Client: The surface my nanobody covers spans strands and helices of a plasmid stabilization protein from Verrucomicrobiota.

The target is: MKLVFQREALEEYRDAAAHIAESSAQNSQLFIQRVEAAIAYVLQHPDSNIRGRHGTLRRKVHRQSHWLVYRRLPSDPETIEIIAIAHERRGEEYWEARFRPMEPPATPLK

The starting binder is: QVQLQESGGGLVQAGGSLRLSCAASGGGYVPLVMGWFRQAPGKEREFVAASQLIPASTYYADSVRGRFTISRDNAKNTVYLEMNSLKPEDTAVYYCAATTVLTRRVYLESVYSFWGQGTQVTVSS

Predicted complex (target, then binder):
Amino acid sequence: MKLVFQREALEEYRDAAAHIAESSAQNSQLFIQRVEAAIAYVLQHPDSNIRGRHGTLRRKVHRQSHWLVYRRLPSDPETIEIIAIAHERRGEEYWEARFRPMEPPATPLK
Amino acid sequence: QVQLQESGGGLVQAGGSLRLSCAASGGGYVPLVMGWFRQAPGKEREFVAASQLIPASTYYADSVRGRFTISRDNAKNTVYLEMNSLKPEDTAVYYCAATTVLTRRVYLESVYSFWGQGTQVTVSS
């Protein structure tokens, strides 16, 4: 499986890690490790997680208040798109604006 | 689309040091891998080093391992190549390259969709 990561998803991931780090650098590192573990699981088991709106799936980040929201790209189902690292108190509608027609990476010319 | 801007090339004596920078901007997806290739006159472009963002990892060509260090500023989408113990054989145009697709095949040119214009590095004897 290939992986792409939306910019907005990275921004909210960094913001969450930075917020946690204000109280505890150790807890921020655990959050980072657990998000990375959730991503690794999704890459190995892309269809085994909870289905959501608009063909998305979600996986709870272990012992965190966040969901990893992703989909298989409609244009290339071998590619996983990370759409959000969403705090559980937010609704699903906020990331729905992130469904953009993302062009696949161009093959480099020689 | 992602745009890459290199800086930091120049002329340096053998044994000297140089630091290259590459800033990425634009695009809806994160450049998950950023790296450096180089091309000497009359030779094919070759892999130098790459940095993967998530999970964090670094990769080096055997010819530069121990002498070059790649690093990434996580706030700026900027990658740096610190080049130490430079040799005349390191003389080349150095290109920054990026892909938004996570890959461990970082040494293959074909996985990189975005390329900088190149910066000349010249190492004198």
């Amino acid at each position: 499986m290939k992986l792409v990561f939306q910019r907005e998803a990275l921004e909210e991931y960094r913001d969450a890690a930075a917020h946690i780090a204000e109280s505890s650098a150790q807890n921020s590192q655990l959050f980072i490790q657990r998000v990375e573990a959730a991503i690794a699981y999704v890459l190995q088991h892309p269809d085994s997680n909870i289905r959501g709106r608009h063909g998305t799936l979600r996986r709870k980040v272990h012992r965190q208040s966040h969901w990893l929201v992703y989909r298989r790209l409609p244009s290339d189902p071998e590619t996983i798109e990370i759409i959000a690292i969403a705090h559980e108190r937010r609704g699903e509608e906020y990331w729905e604006a992130r469904f953009r027609p993302m062009e696949p990476p161009a093959t480099p010319l020689k | 689309q992602v745009q890459l801007q290199e800086s930091g090339g120049g002329l340096v004596q053998a044994g000297g040091s140089l630091r290259l920078s590459c800033a990425a901007s634009g695009g809806g997806y994160v450049p998950l891998v950023m790296g450096w290739f180089r091309q000497a006159p009359g030779k094919e472009r070759e892999f130098v080093a790459a940095s993967q963002l998530i999970p964090a990892s670094t990769y080096y060509a055997d010819s530069v391992r121990g002498r070059f260090t790649i690093s990434r500023d996580n706030a700026k989408n900027t990658v740096y190549l610190e080049m130490n113990s430079l040799k005349p054989e390191d003389t080349a145009v150095y290109y920054c390259a990026a892909t938004t697709v996570l890959t461990r095949r970082v040494y293959l040119e074909s996985v990189y969709s975005f390329w900088g214009q190149g910066t000349q590095v010249t190492v004198s004897s």

Consultant: Every structure and outcome here is a computational prediction, and none comes from an assay.

Client: Binder V30, in CDR1, pairs backbones with target F5 and rests against F5 and L10. True or false: V30T would outperform the starting design.

Consultant: False, it is predicted to underperform. Threonine keeps the backbone pairing and target L10 but loses the F5 packing, and binder G26 loses its hydrogen bond to target R7. A hydroxyl probably suits this greasy spot less than a methyl.

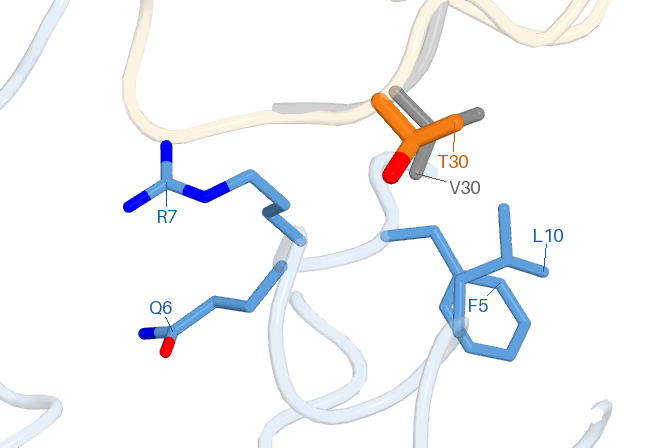
V30T beside target F5, R7 and L10, with the old side chain gray, the new one orange and target residues blue. In every panel, a dashed line is a polar contact in that particular model; some don't hold up in repeat predictions, and the text doesn't count them.

Client: Binder V101, in CDR3, touches target K2. Is V30T+V101I likely to strengthen binding?

Consultant: No, it probably weakens it. Isoleucine additionally reaches target P105, which apparently cannot offset threonine again losing the F5 packing.

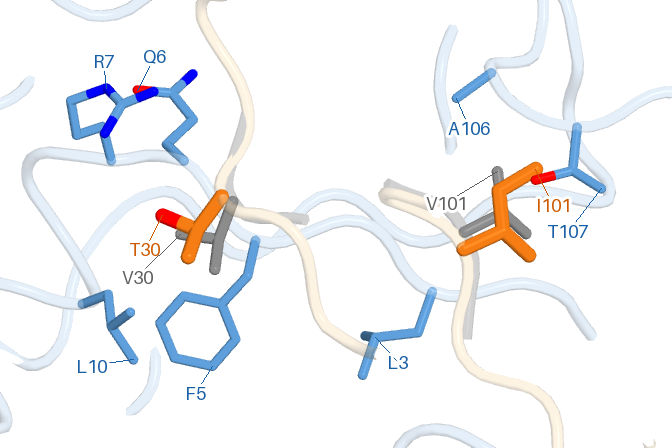
V30T+V101I with target L3, F5, R7 and L10.

Client: Binder L32, in CDR1, lies against target L3 and F5. What is the expected affinity change for L32W?

Consultant: A large decrease. No reliable binding arrangement emerges, so I can only infer that tryptophan is too bulky here.

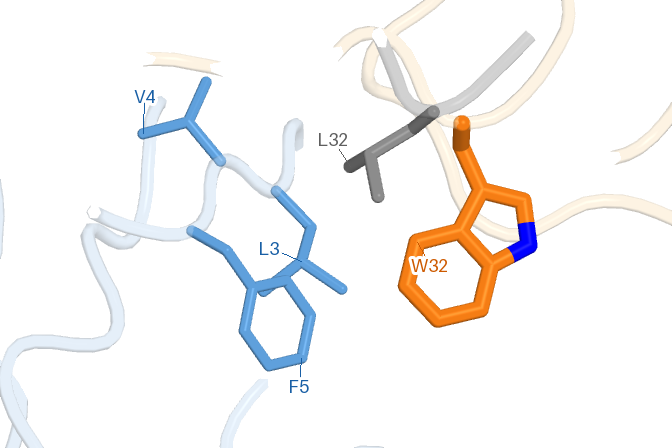
L32W with target L3, V4 and F5.

Client: In CDR3, L102 nestles against target L3 and pairs backbones with it, while binder S110 grazes target P108. Does L102M+S110W improve complementarity?

Consultant: No, predicted binding worsens sharply. The complex becomes uncertain, and neither substitution can be blamed separately.

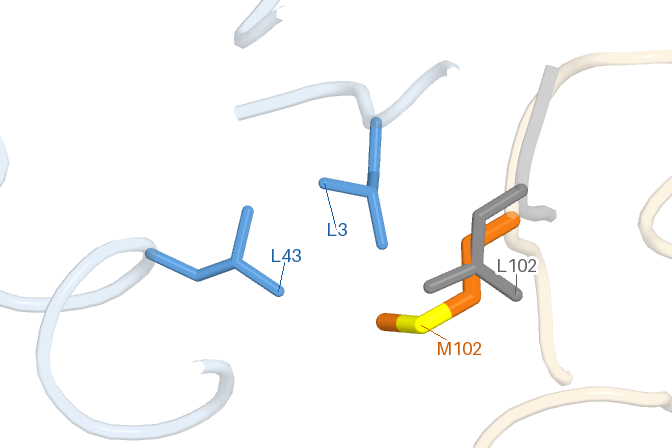
L102M with target L3 and L43.

Client: Binder Y29, in CDR1, contacts target V4, Q6, E81 and M102, hydrogen-bonding to E81. Is Y29F a gain-of-affinity substitution?

Consultant: No, it greatly reduces predicted affinity, leaving no dependable pose. Only the hydroxyl is removed, which suggests its bond to target E81 is an anchor.

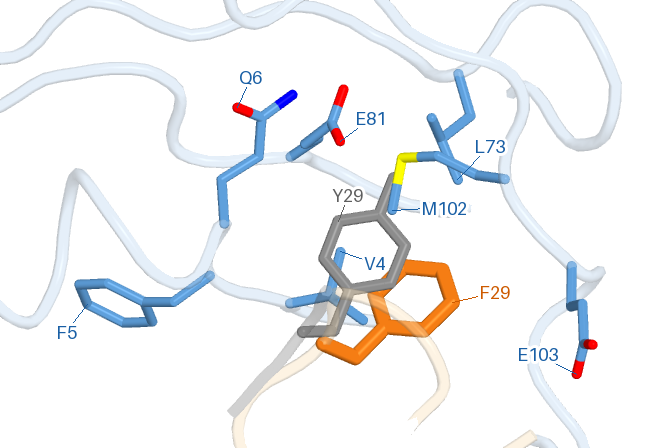
Y29F with target V4, Q6, E81 and M102.

Client: A56 in CDR2 brushes target E36, and S113 in CDR3 skims target P105 and A106. How does A56D+S113D stack up against the starting design?

Consultant: Behind it in predicted binding, with its placement unsettled. Repulsion between binder D56 and target E36 is plausible, but this step cannot separate the substitutions.

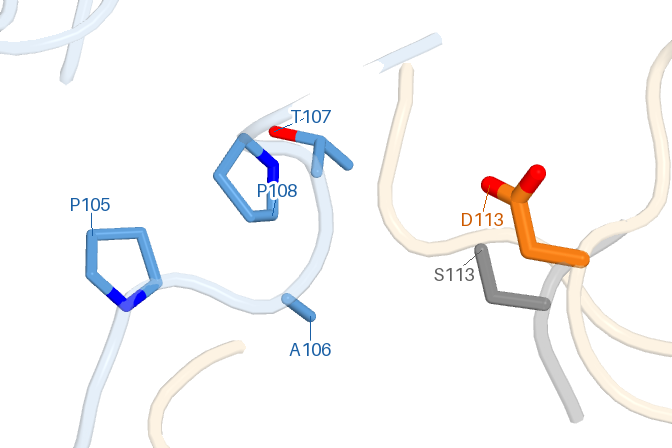
S113D with target P105, A106, T107 and P108.

Client: Back to binder V101, against target K2. True or false: V101D would outperform the starting design.

Consultant: False, it is expected to bind far worse, and no convincing complex forms. Despite the nearby lysine, burying a carboxylate may cost more than charge pairing repays.

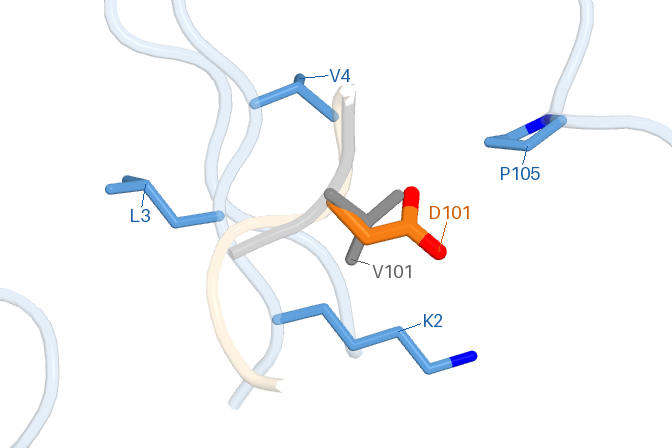
V101D laid onto the earlier design's pose, with target K2, L3, V4 and P105.

Client: In CDR1, the G26 backbone bonds to target R7, and the Y29 side chain to target E81. Is G26L+Y29H likely to strengthen binding?

Consultant: No, it probably weakens it greatly. There is no trustworthy structure to inspect. Losing tyrosine could suffice, given Y29F, so the effect of G26L stays unknown.

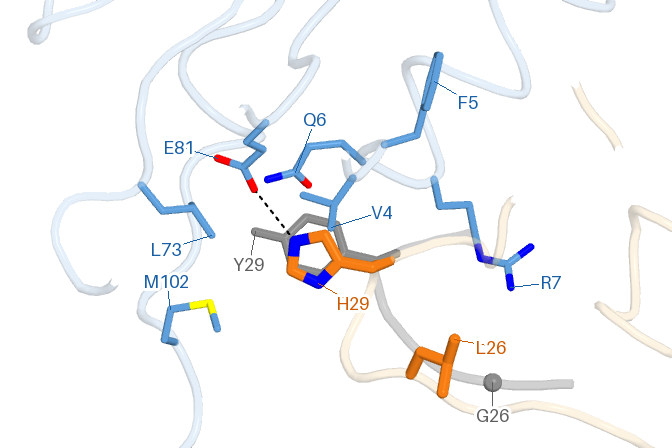
G26L+Y29H with target V4, Q6, R7 and E81.

Client: Binder G28 pairs backbones with target R7, and binder V30 sits against target F5 and L10. What is the expected affinity change for G28R+V30T?

Consultant: An increase, making this the best design so far. Arginine keeps the pairing, forms a salt bridge with target E81 and bonds to the target R98 backbone, despite the like charge of target R71 nearby. Packing against target F5 is lost by binder T30 but gained by binder Y29. Since V30T alone hurts, arginine probably supplies the gain.

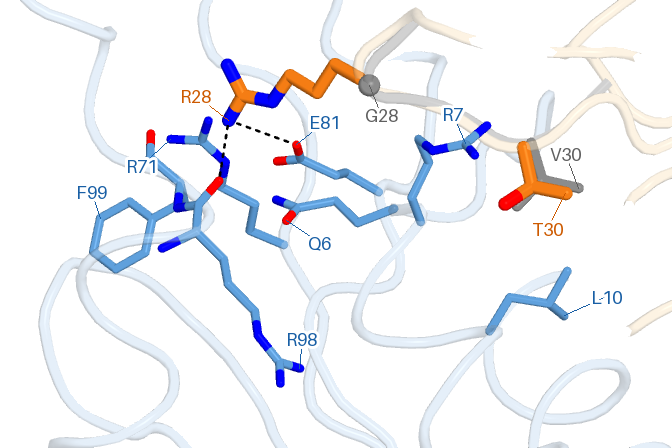
G28R+V30T with target R7, L10, R71, E81 and R98.

Client: Carrying both forward, take binder L102, whose partner is target L3. Does L102W improve complementarity?

Consultant: Yes, predicted binding improves greatly, so it is kept. Tryptophan retains the L3 contacts and reaches E36, I39 and L43 on a target helix. The binder shifts: its L32 and I54 gain target L10, while its R28 loses the bonds to target R7 and R98. The large ring probably fills hydrophobic space that leucine leaves open.

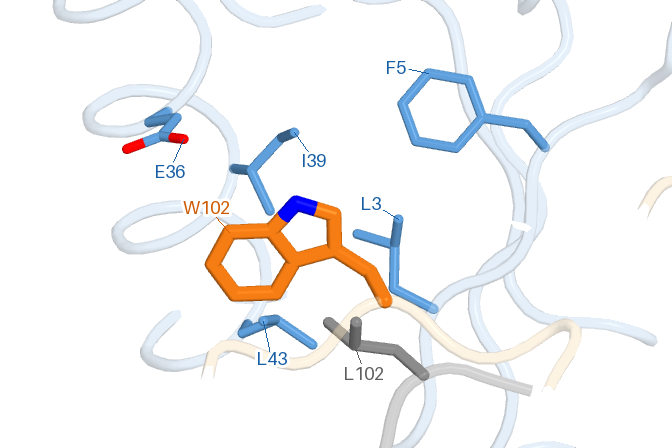
L102W with target L3, F5, E36, I39 and L43.

Client: Binder P55, in CDR2, only grazes target I32 and E36. Is P55L a gain-of-affinity substitution?

Consultant: No, computed affinity falls steeply. Leucine presses against target E36 and bonds to it through the backbone, but binder W102 loses target E36 and I39, and binder L32 loses target L10. Leucine may displace the tryptophan, or the loop may need proline's rigidity.

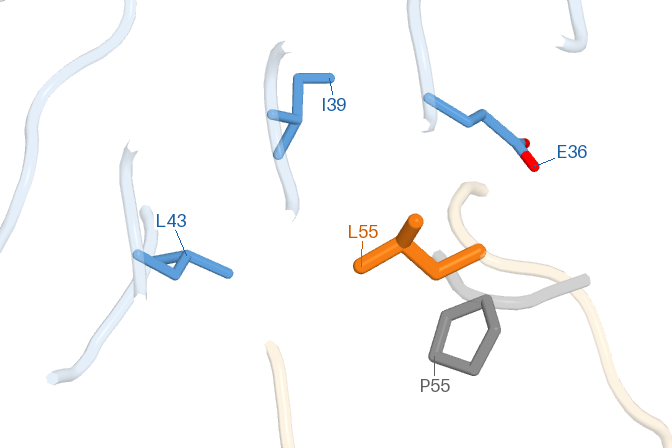
P55L with target E36, I39 and L43, the old binder laid onto the new pose.

Client: The backbone of L53, in CDR2, hydrogen-bonds to target R14. How does L53D stack up against the best design so far?

Consultant: Behind it, as modelled. Aspartate touches target L10 and forms a salt bridge with R14, which binder framework residue N74 also engages. These contacts don't explain the loss, though stripping water from the charge might.

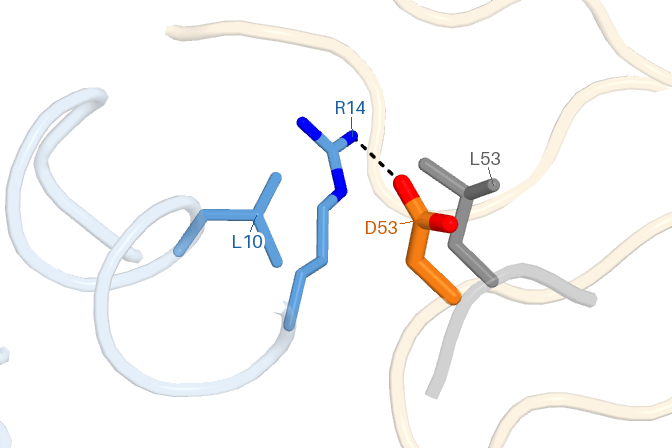
L53D with target L10 and R14.

Client: Binder L32 now touches target F5 and L10. True or false: L32V would outperform the best design so far.

Consultant: False, the two are predicted to roughly tie, so leucine stays. Valine keeps both contacts, suggesting that a smaller aliphatic side chain fits where tryptophan does not.

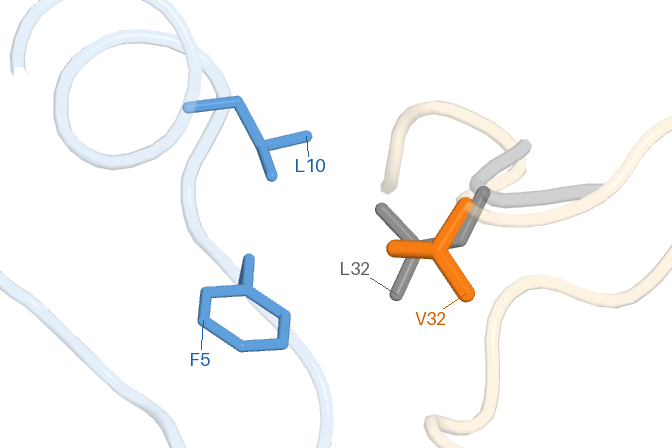
L32V with target F5 and L10.

Client: Binder Y29 lies against target V4 and F5 and bonds to E81, while T100 in CDR3 scarcely meets target L3 and V4. Is Y29D+T100F likely to strengthen binding?

Consultant: No, it probably weakens it severely, and no clear binding mode remains. Aspartate removes the ring and may repel target E81, although T100F could also contribute.

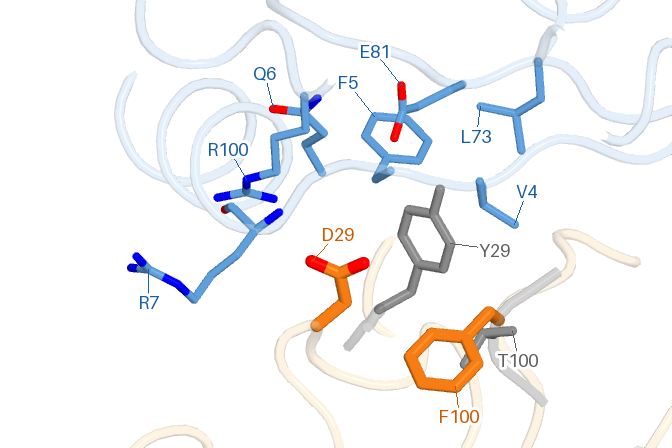
Y29D+T100F laid onto the earlier design's pose, with target V4, F5 and E81.

Client: Binder R104, in CDR3, makes only glancing contact with target E36. What is the expected affinity change for R104H?

Consultant: An increase, and it is carried forward. Histidine hydrogen-bonds to target E36, while CDR1 and CDR2 contacts rearrange. The shorter, less flexible side chain may position its donor better.

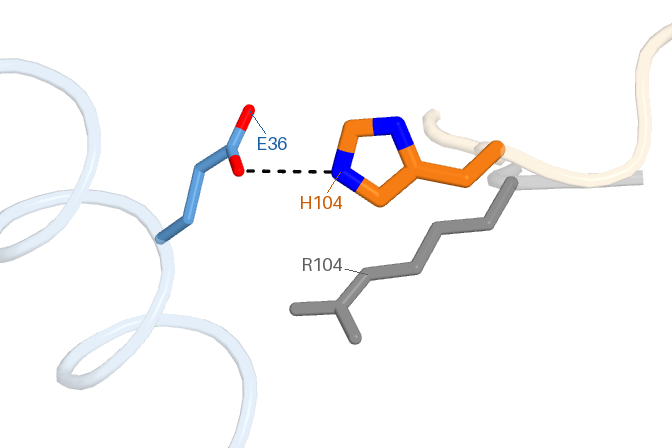
R104H with target E36.

Client: Binder I54, in CDR2, sits among target Y13, R14 and I32. Does I54A improve complementarity?

Consultant: No, modelled binding worsens drastically, with no credible pose. Alanine is probably too small to cover this helical patch.

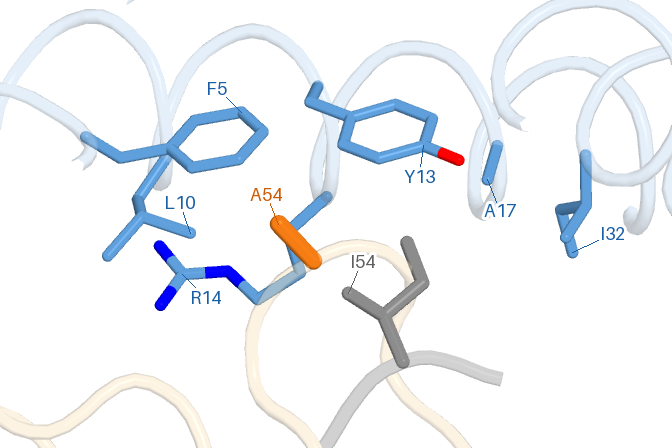
I54A with target F5, L10, Y13, R14 and I32.

Client: The backbone of G27, in CDR1, bonds to target R7. Is G27F a gain-of-affinity substitution?

Consultant: No, it reduces predicted affinity. Phenylalanine finds no lasting partner, and binder R28 loses its bond to target R7 and its salt bridge with E81. Glycine probably permits the loop shape those contacts need.

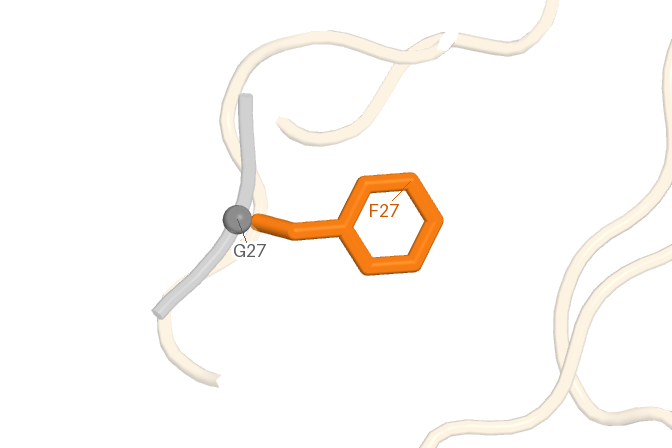
G27F, with no target residue close enough to be drawn.

Client: Which design is best overall?

Consultant: The one carrying G28R+V30T+L102W+R104H, predicted to bind far better than the start, with a confidently modelled interface.

Its sequence is: QVQLQESGGGLVQAGGSLRLSCAASGGRYTPLVMGWFRQAPGKEREFVAASQLIPASTYYADSVRGRFTISRDNAKNTVYLEMNSLKPEDTAVYYCAATTVWTHRVYLESVYSFWGQGTQVTVSS

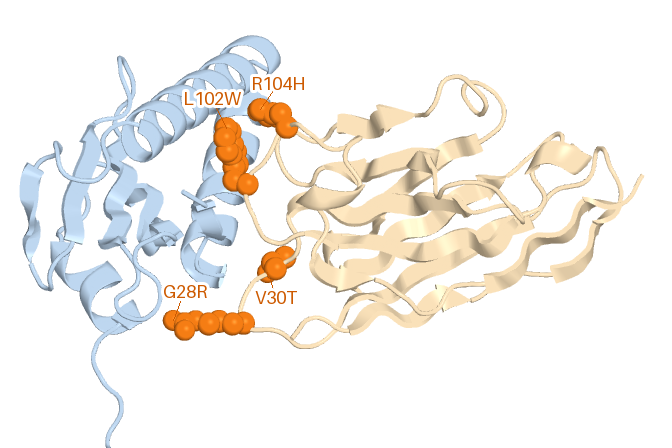
The whole final complex, with the target pale blue, the binder pale orange and side chains that differ from the start as orange spheres.

Client: What does this target want from a binder?

Consultant: In CDR1, the predictions favor tyrosine at 29 and arginine at 28, both engaging target E81, with glycine at 27 bonding to target R7. Binder position 32 suits a modest aliphatic side chain against target F5 and L10. Binder T30 comes along with R28 but is unfavorable alone.

In CDR2, they favor isoleucine at 54 against the target helices, flanked by leucine and proline. In CDR3, they favor valine at 101, tryptophan at 102 spanning target L3, I39 and L43, and histidine at 104 bonding to target E36.

They disfavor replacing binder Y29, shrinking I54, adding bulk at 27, 32 or 55, and placing aspartate at 53 or 101, even beside a positive target residue.